# Mutations in a minibinder designed against thermonuclease

The target is thermonuclease from Roseobacteraceae: MIRAALVAAVVLGGCTPLPPTAVAYVPTRANAVCAITEVVDGDTLRLSCTEGRGGTVRLVGFDTPETYRPGCAAEKARGEMAKRFLEAHLRQARVIRPDYQGKDKYKRLLVRFEVDGTNLAKTMVDARLAVPYAGGKRIDWCRKLAA

The starting minibinder is: QNNDDDDDDDEEMKRMALRPLMDLMAELIRRLRAAIAAYRAGDGGAEDEIRELLEMMREIMKFYLSYQ

Predicted structure:
């Protein structure tokens, strides 16, 4: 949401603008210019791109706790921390390099991010805000966080 | 002798998380104040909100302290 950034920020109706770097250019395979318009949670975001090529992105390589339908308060808290950490990290980023890997059955774009030279999955896992994830059954975050 | 690289990584993780952590805590404090006011006004749902907020704040503090 620095928004005026961008044109996308203006389109979002005048909410508090994100810094330009937080809505920074995210190139796609189609050479479109994309802006991150929302960090939905710690592993999900939305893009708005030139020529309408945006959408919901599932960031690949890691899984974060749920914020929408968490199983417990601990999961909700850790998920909110992951969401805000990701938002701040992307806001400070100079270069975000996406690696598009297709779509899932919900038509979300499956994208691996490299942020300022580092795999985003590594950053999120090292911050203890995510676990490595390659598909399949997600862990039970409430059980993990209770330990 | 410790693992200097691990210590530097931990301190960097703490710095990277600090502002988002503080922002979340501030939001939860605002919600807690509102929930307490609602509880005093007789809103029966406010007790559950207070409990959830306190549990979330406890988890945030636990997470922060794990990096000290």
């Amino acid at each position: 949401m620095i928004r005026a950034a961008l044109v996308a920020a203006v389109v979002l109706g005048g909410c508090t603008p994100l810094p330009p770097t937080a809505v920074a250019y995210v190139p796609t395979r189609a050479n479109a210019v994309c802006a991150i318009t929302e960090v939905v949670d710690g592993d999900t975001l939305r893009l708005s791109c030139t020529e309408g090529r945006g959408g919901t992105v599932r960031l690949v390589g890691f899984d974060t706790p749920e914020t929408y339908r968490p199983g417990c308060a601990a999961e909700k808290a850790r998920g909110e921390m992951a969401k805000r950490f990701l938002e701040a990290h992307l806001r400070q980023a100079r270069v975000i390099r996406p690696d598009y890997q297709g779509k899932d059955k919900y038509k979300r774009l499956l994208v691996r991010f490299e942020v300022d030279g580092t795999n985003l999955a590594k950053t999120m896992v090292d911050a203890r805000l995510a676990v490595p994830y390659a598909g399949g059954k997600r862990i039970d975050w409430c059980r993990k966080l209770a330990a | 002798q410790n693992n200097d690289d691990d210590d530097d990584d931990d301190e960097e993780m703490k710095r990277m998380a600090l502002r988002p952590l503080m922002d979340l805590m501030a939001e939860l404090i605002r919600r807690l104040r509102a929930a307490i006011a609602a509880y005093r006004a007789g809103d029966g749902g406010a007790e559950d909100e207070i409990r959830e907020l306190l549990e979330m704040m406890r988890e945030i503090m636990k997470f922060y302290l794990s990096y000290q």

All structures and binding effects described here are computational predictions, which only experiments could confirm.

## Proline 20 to threonine

The first variant changes proline 20 to threonine in the binder's first helix, where the proline rests against target Arg84 and Phe85. It scores below the starting design, which remains the current lead. No reliable binding mode emerges, possibly because a polar, branched side chain fits this contact poorly.

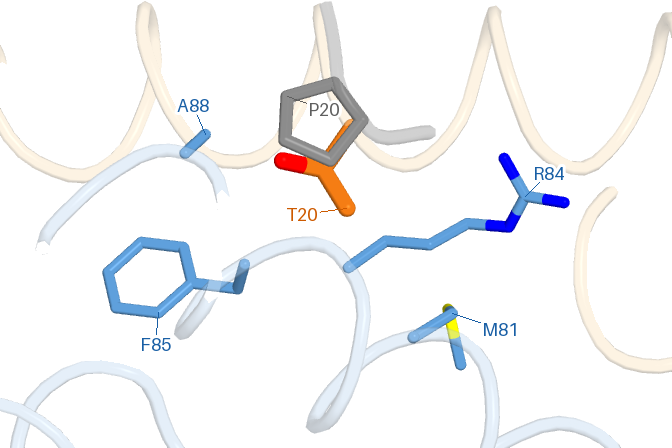
Proline 20 to threonine near target Arg84 and Phe85, with the old side chain gray, the new one orange and target residues blue. Throughout, dashed lines are the polar contacts of just the one model drawn; some don't hold up in repeat predictions, and the text doesn't count them.

## Proline 20 to tryptophan

At the same contact with target Arg84 and Phe85, this variant mutates binder proline 20 to tryptophan. The modelled interface deteriorates, and the binder's placement is uncertain. The indole ring may need more room than the site offers.

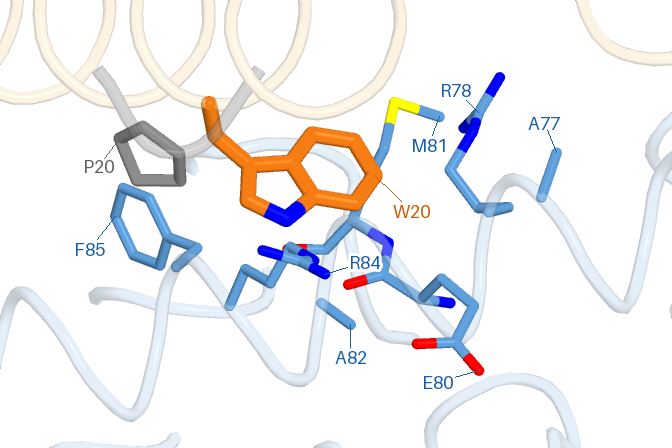
Proline 20 to tryptophan, with target Met81, Arg84 and Phe85.

## Methionine 13 to asparagine and methionine 56 to tyrosine

Two binder mutations come together: methionine 13 to asparagine, beside target Asp126 and Ala127, and methionine 56 to tyrosine, where the second helix meets target Ala73, Lys76 and Ala77. The variant scores below the current lead and yields no dependable complex. Lost nonpolar contact or an ill-fitting ring could each be responsible.

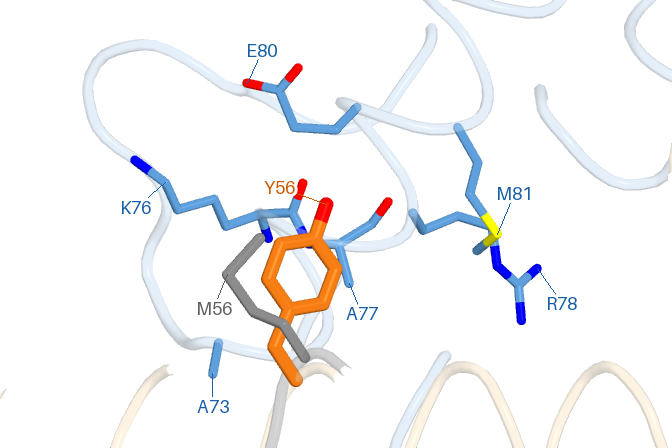
Methionine 56 to tyrosine, with target Ala73, Lys76 and Ala77.

## Alanine 17 to tyrosine and phenylalanine 63 to glutamine

Binder Ala17 touches target Phe85, while binder Phe63 lies against target Arg78, Met81, Arg128 and Leu129. On changing alanine 17 to tyrosine and phenylalanine 63 to glutamine, the modelled interface deteriorates. The new contacts are unresolved, and crowding at one site cannot be separated from lost aromatic packing at the other.

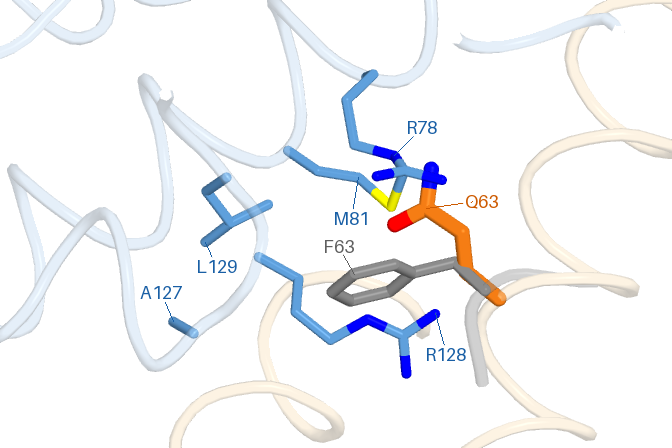
Phenylalanine 63 to glutamine, with target Arg78, Met81, Arg128 and Leu129.

## Glutamate 27 to glutamine

Mutating binder glutamate 27 to glutamine neutralizes a side chain that forms a salt bridge with target Arg84. The result scores below the current lead, without a well-defined binding mode. Since the two residues have similar shapes, the missing charge is the likeliest cause.

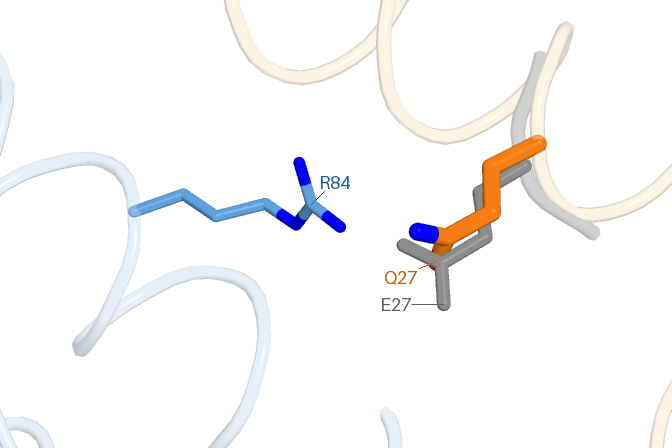
Glutamate 27 to glutamine beside target Arg84.

## Leucine 24 to phenylalanine

This variant changes leucine 24 to phenylalanine, where the binder's first helix contacts target Glu80, Met81 and Arg84. The modelled interface improves greatly, and the variant becomes the current lead. Phe24 keeps those neighbours and also reaches target Ala77. Its broad ring probably covers more of the target helix, including the nonpolar stems of the charged side chains.

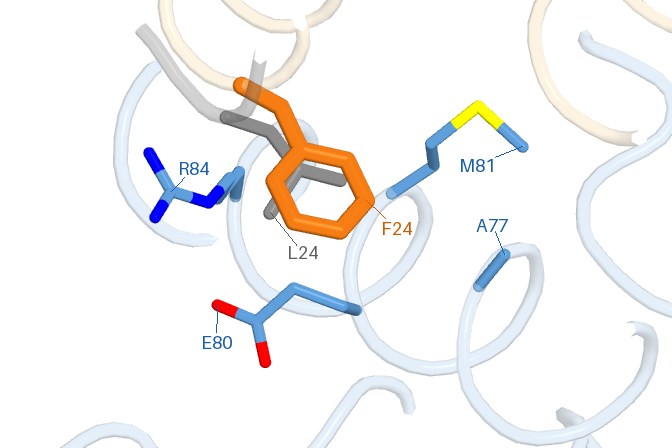
Leucine 24 to phenylalanine, with target Ala77, Glu80, Met81 and Arg84.

## Tyrosine 67 to asparagine

In the current lead, binder Tyr67 hydrogen bonds to the backbone of target Ala127 and leans on that residue and Arg128. The mutation of tyrosine 67 to asparagine scores far below the lead, and the complex becomes uncertain. Asparagine can form hydrogen bonds, but is probably too short to span the same gap.

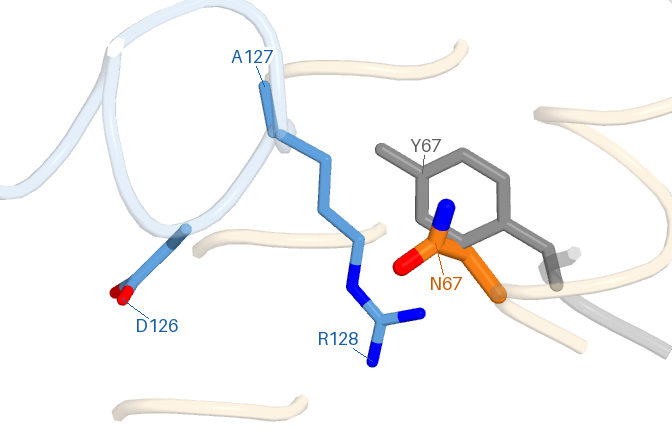
Tyrosine 67 to asparagine, with target Asp126, Ala127 and Arg128.

## Alanine 17 to glutamate and proline 20 to lysine

Here the binder mutations are alanine 17 to glutamate and proline 20 to lysine. Both original residues touch target Phe85, and the proline also meets target Arg84. The modelled interface deteriorates sharply, leaving no trustworthy placement. Long, charged side chains may be ill suited to this aromatic patch, although either mutation could dominate.

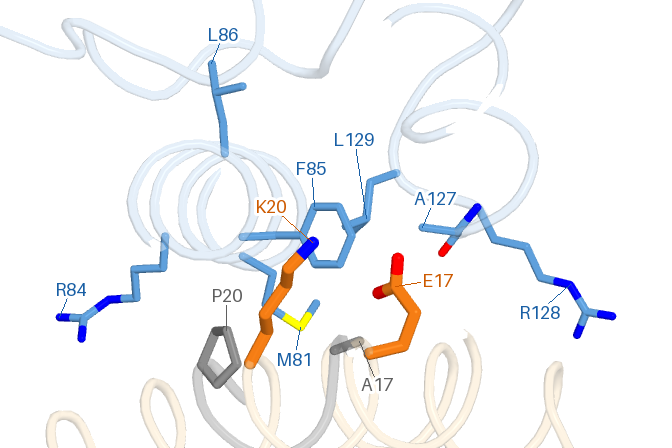
Alanine 17 to glutamate and proline 20 to lysine, near target Arg84 and Phe85.

## Isoleucine 60 to alanine

Changing isoleucine 60 to alanine trims a side chain on the binder's second helix that presses against target Met81. This variant scores above the current lead and replaces it, carrying Phe24 forward. Ala60 only grazes the methionine, so direct contacts do not explain the gain. Alanine may favor the helix or ease crowding between neighbouring side chains.

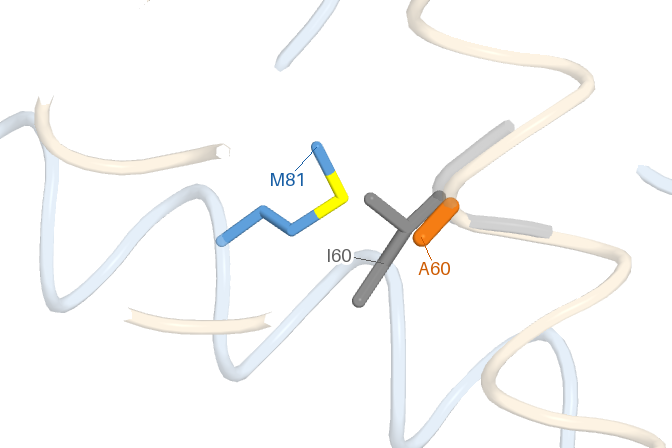
Isoleucine 60 to alanine beside target Met81.

## Phenylalanine 63 to glutamine

The binder mutation phenylalanine 63 to glutamine now appears alone, removing the ring that sits among target Arg78, Met81, Arg128 and Leu129. The modelled interface deteriorates severely, and no clear binding mode remains. A flexible amide presumably cannot replace a flat hydrophobic surface against methionine, leucine and the arginine stems.

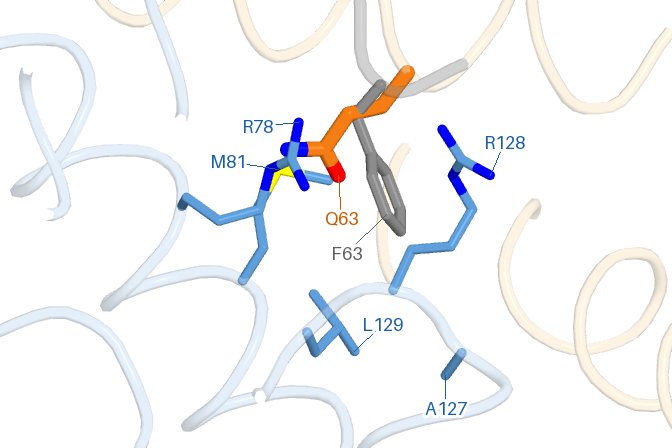
Phenylalanine 63 to glutamine among target Arg78, Met81, Arg128 and Leu129.

## Glutamate 59 to tyrosine

Binder Glu59 forms a salt bridge with target Arg78 and contacts target Ala74 and Ala77. With the change of glutamate 59 to tyrosine, the design scores far below the current lead and cannot be placed reliably. The likely cost is the lost charge pair, perhaps compounded by the ring's bulk.

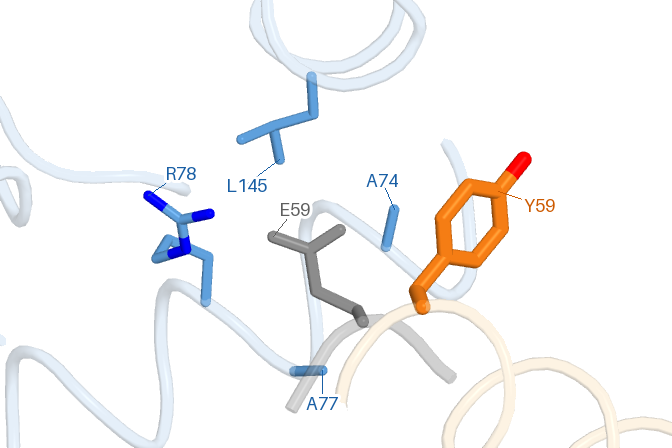
Glutamate 59 to tyrosine, with target Ala74, Ala77 and Arg78.

## Phenylalanine 63 to isoleucine and tyrosine 67 to phenylalanine

This variant changes binder phenylalanine 63 to isoleucine, amid target Arg78, Met81, Arg128 and Leu129, and binder tyrosine 67 to phenylalanine, at the backbone hydrogen bond with target Ala127. The modelled interface deteriorates markedly and its geometry is uncertain. Both replacements are hydrophobic, which suggests that the ring at 63, the hydroxyl at 67, or both supply something more specific.

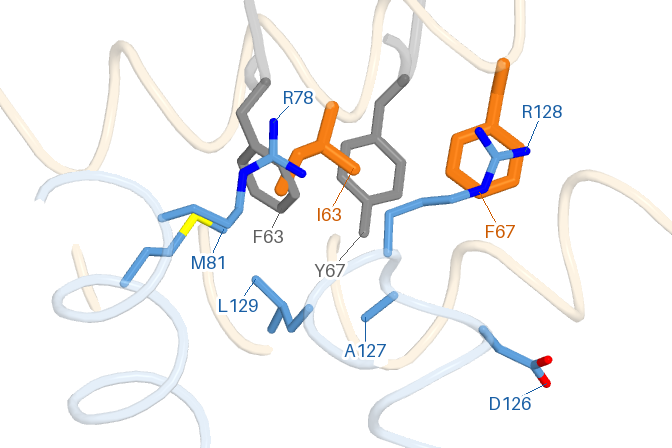
Phenylalanine 63 to isoleucine and tyrosine 67 to phenylalanine, with target Met81, Ala127, Arg128 and Leu129.

## Aspartate 9 to lysine and proline 20 to alanine

Binder Asp9 has no persistent partner on the target, whereas binder Pro20 still meets target Arg84 and Phe85. Mutating aspartate 9 to lysine and proline 20 to alanine improves the modelled interface, and both join Phe24 and Ala60 in the current lead.

Lys9 hydrogen bonds to target Thr118, and Ala20 retains the proline's contacts. Binder Tyr67 stops packing against target Ala127 but keeps its hydrogen bond. The gain could come from the lysine's new bond or from alanine, which is compact and nonpolar yet restores the backbone hydrogen that proline lacks in a helix. Neither mutation is tested alone.

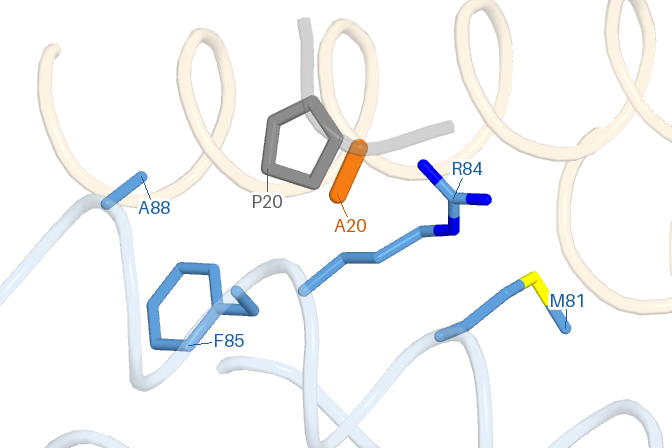
Proline 20 to alanine, with target Arg84 and Phe85.

## Glutamate 55 to arginine and lysine 62 to proline

On the binder's second helix, glutamate 55 to arginine alters a contact with target Ala73, and lysine 62 to proline alters a residue hydrogen bonded to the backbone of target Leu145. The pair scores far below the current lead, with no convincing complex. Proline may both remove that bond and distort the helix, though the charge reversal could also contribute.

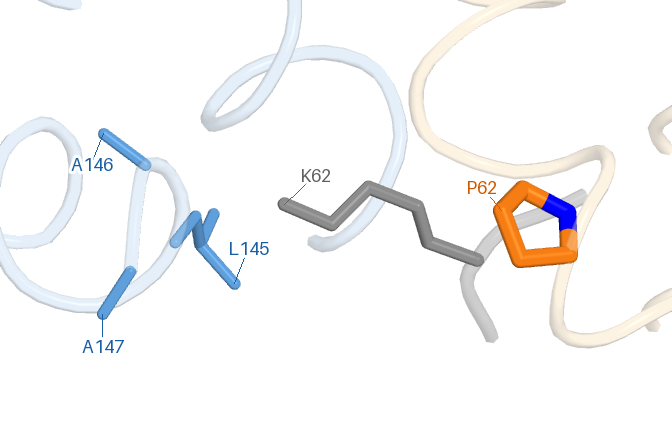
Lysine 62 to proline, with target Leu145, Ala146 and Ala147.

## Aspartate 23 to serine

The binder mutation aspartate 23 to serine affects a residue that only brushes target Arg84. The modelled interface is essentially unchanged, so the current lead stays. Ser23 hydrogen bonds to that arginine, and binder Tyr67 regains its packing against target Ala127. These additions may merely offset the loss of a negative charge near the arginine.

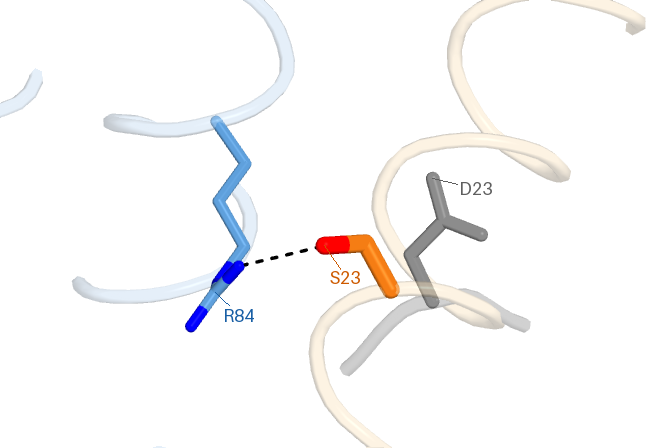
Aspartate 23 to serine beside target Arg84.

## Methionine 13 to leucine

Binder Met13 now lies against target Phe85, Asp126 and Ala127. A variant changing methionine 13 to leucine scores about level with the current lead and is not carried forward. Leu13 touches the same residues, suggesting that another hydrophobic side chain of similar size can serve here.

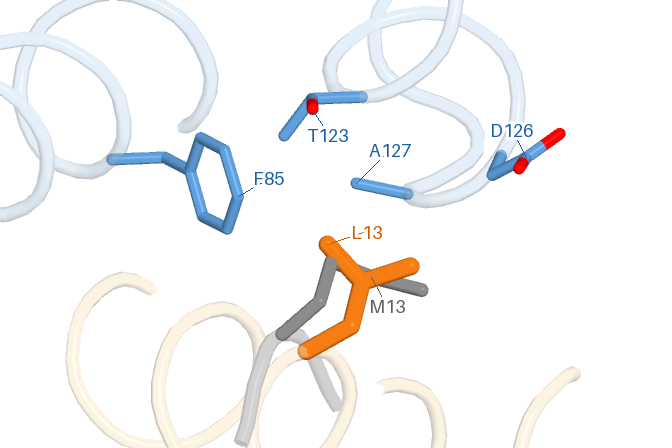
Methionine 13 to leucine, with target Phe85, Asp126 and Ala127.

## Phenylalanine 24 to aspartate

Mutating binder phenylalanine 24 to aspartate puts a short acid in place of the ring covering target Ala77, Glu80, Met81 and Arg84. The modelled interface deteriorates substantially. Asp24 still touches target Met81 and Arg84, forming a salt bridge with the latter, but no longer reaches the other two. Binder Leu21 also loses contact with target Met81. The new charge pair apparently cannot make up for the lost hydrophobic cover.

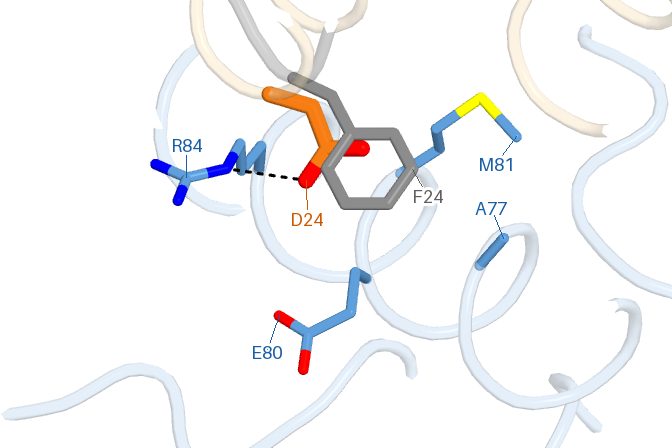
Phenylalanine 24 to aspartate, with target Ala77, Glu80, Met81 and Arg84.

## Methionine 13 to glycine and glutamate 59 to aspartate

In the binder, methionine 13 to glycine removes the side chain facing target Phe85, Asp126 and Ala127. Glutamate 59 to aspartate shortens the one that pairs with target Arg78 and touches target Ala74, Ala77 and Leu145. Together they score far below the current lead, and the binding mode is unresolved. Glycine may cost packing and helix stability, while aspartate may fall short of the arginine; their shares are unknown.

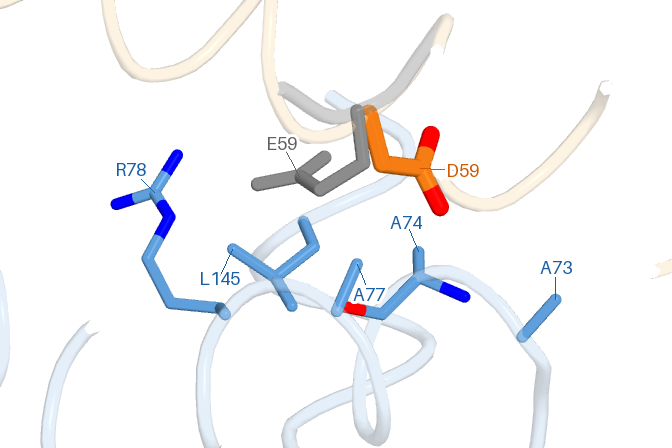
Glutamate 59 to aspartate, with target Ala74, Ala77, Arg78 and Leu145.

## The final design and what the target favors

The best design overall combines aspartate 9 to lysine, proline 20 to alanine, leucine 24 to phenylalanine and isoleucine 60 to alanine. It scores far above the starting design, and its interface is predicted with confidence.

Its sequence is: QNNDDDDDKDEEMKRMALRALMDFMAELIRRLRAAIAAYRAGDGGAEDEIRELLEMMREAMKFYLSYQ

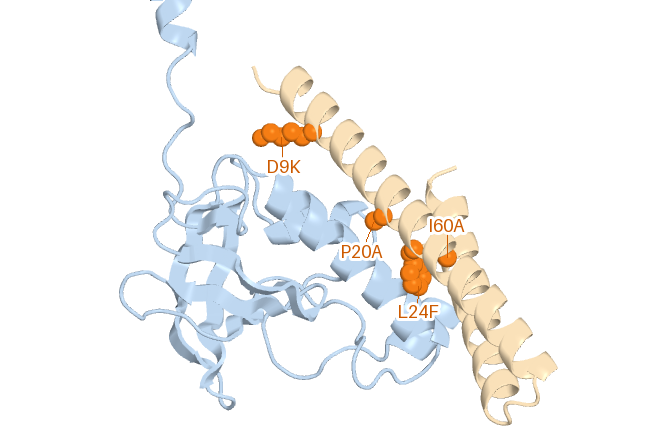
The final complex, with the target pale blue, the binder pale orange and side chains that differ from the start as orange spheres.

The predictions favor two aromatic anchors around target Met81: Phe24 on the binder's first helix and Phe63 on its second. Binder position 60, facing the same methionine, does better as alanine than as isoleucine, so more bulk is not always preferable. Near target Phe85, binder position 13 accepts methionine or leucine, and small nonpolar residues appear to suit 17 and 20, although much of that evidence comes from paired mutations.

Around this core, the predictions favor polar side chains with enough reach, chiefly binder Glu59 for target Arg78 and binder Tyr67 for the backbone of target Ala127. Binder Lys9 and Lys62 add hydrogen bonds to target Thr118 and Leu145, respectively, but their individual value is untested. Glutamate is preferred to glutamine at binder position 27 in the starting design, although its salt bridge is absent from the final interface.

The predictions argue against polar replacements for either aromatic anchor, threonine or tryptophan at 20, tyrosine at 59 and asparagine at 67. Less directly, they also disfavor charges facing target Phe85 and new glycines or prolines in the helices. Preserving the hydrophobic core appears to matter more than adding a polar bond.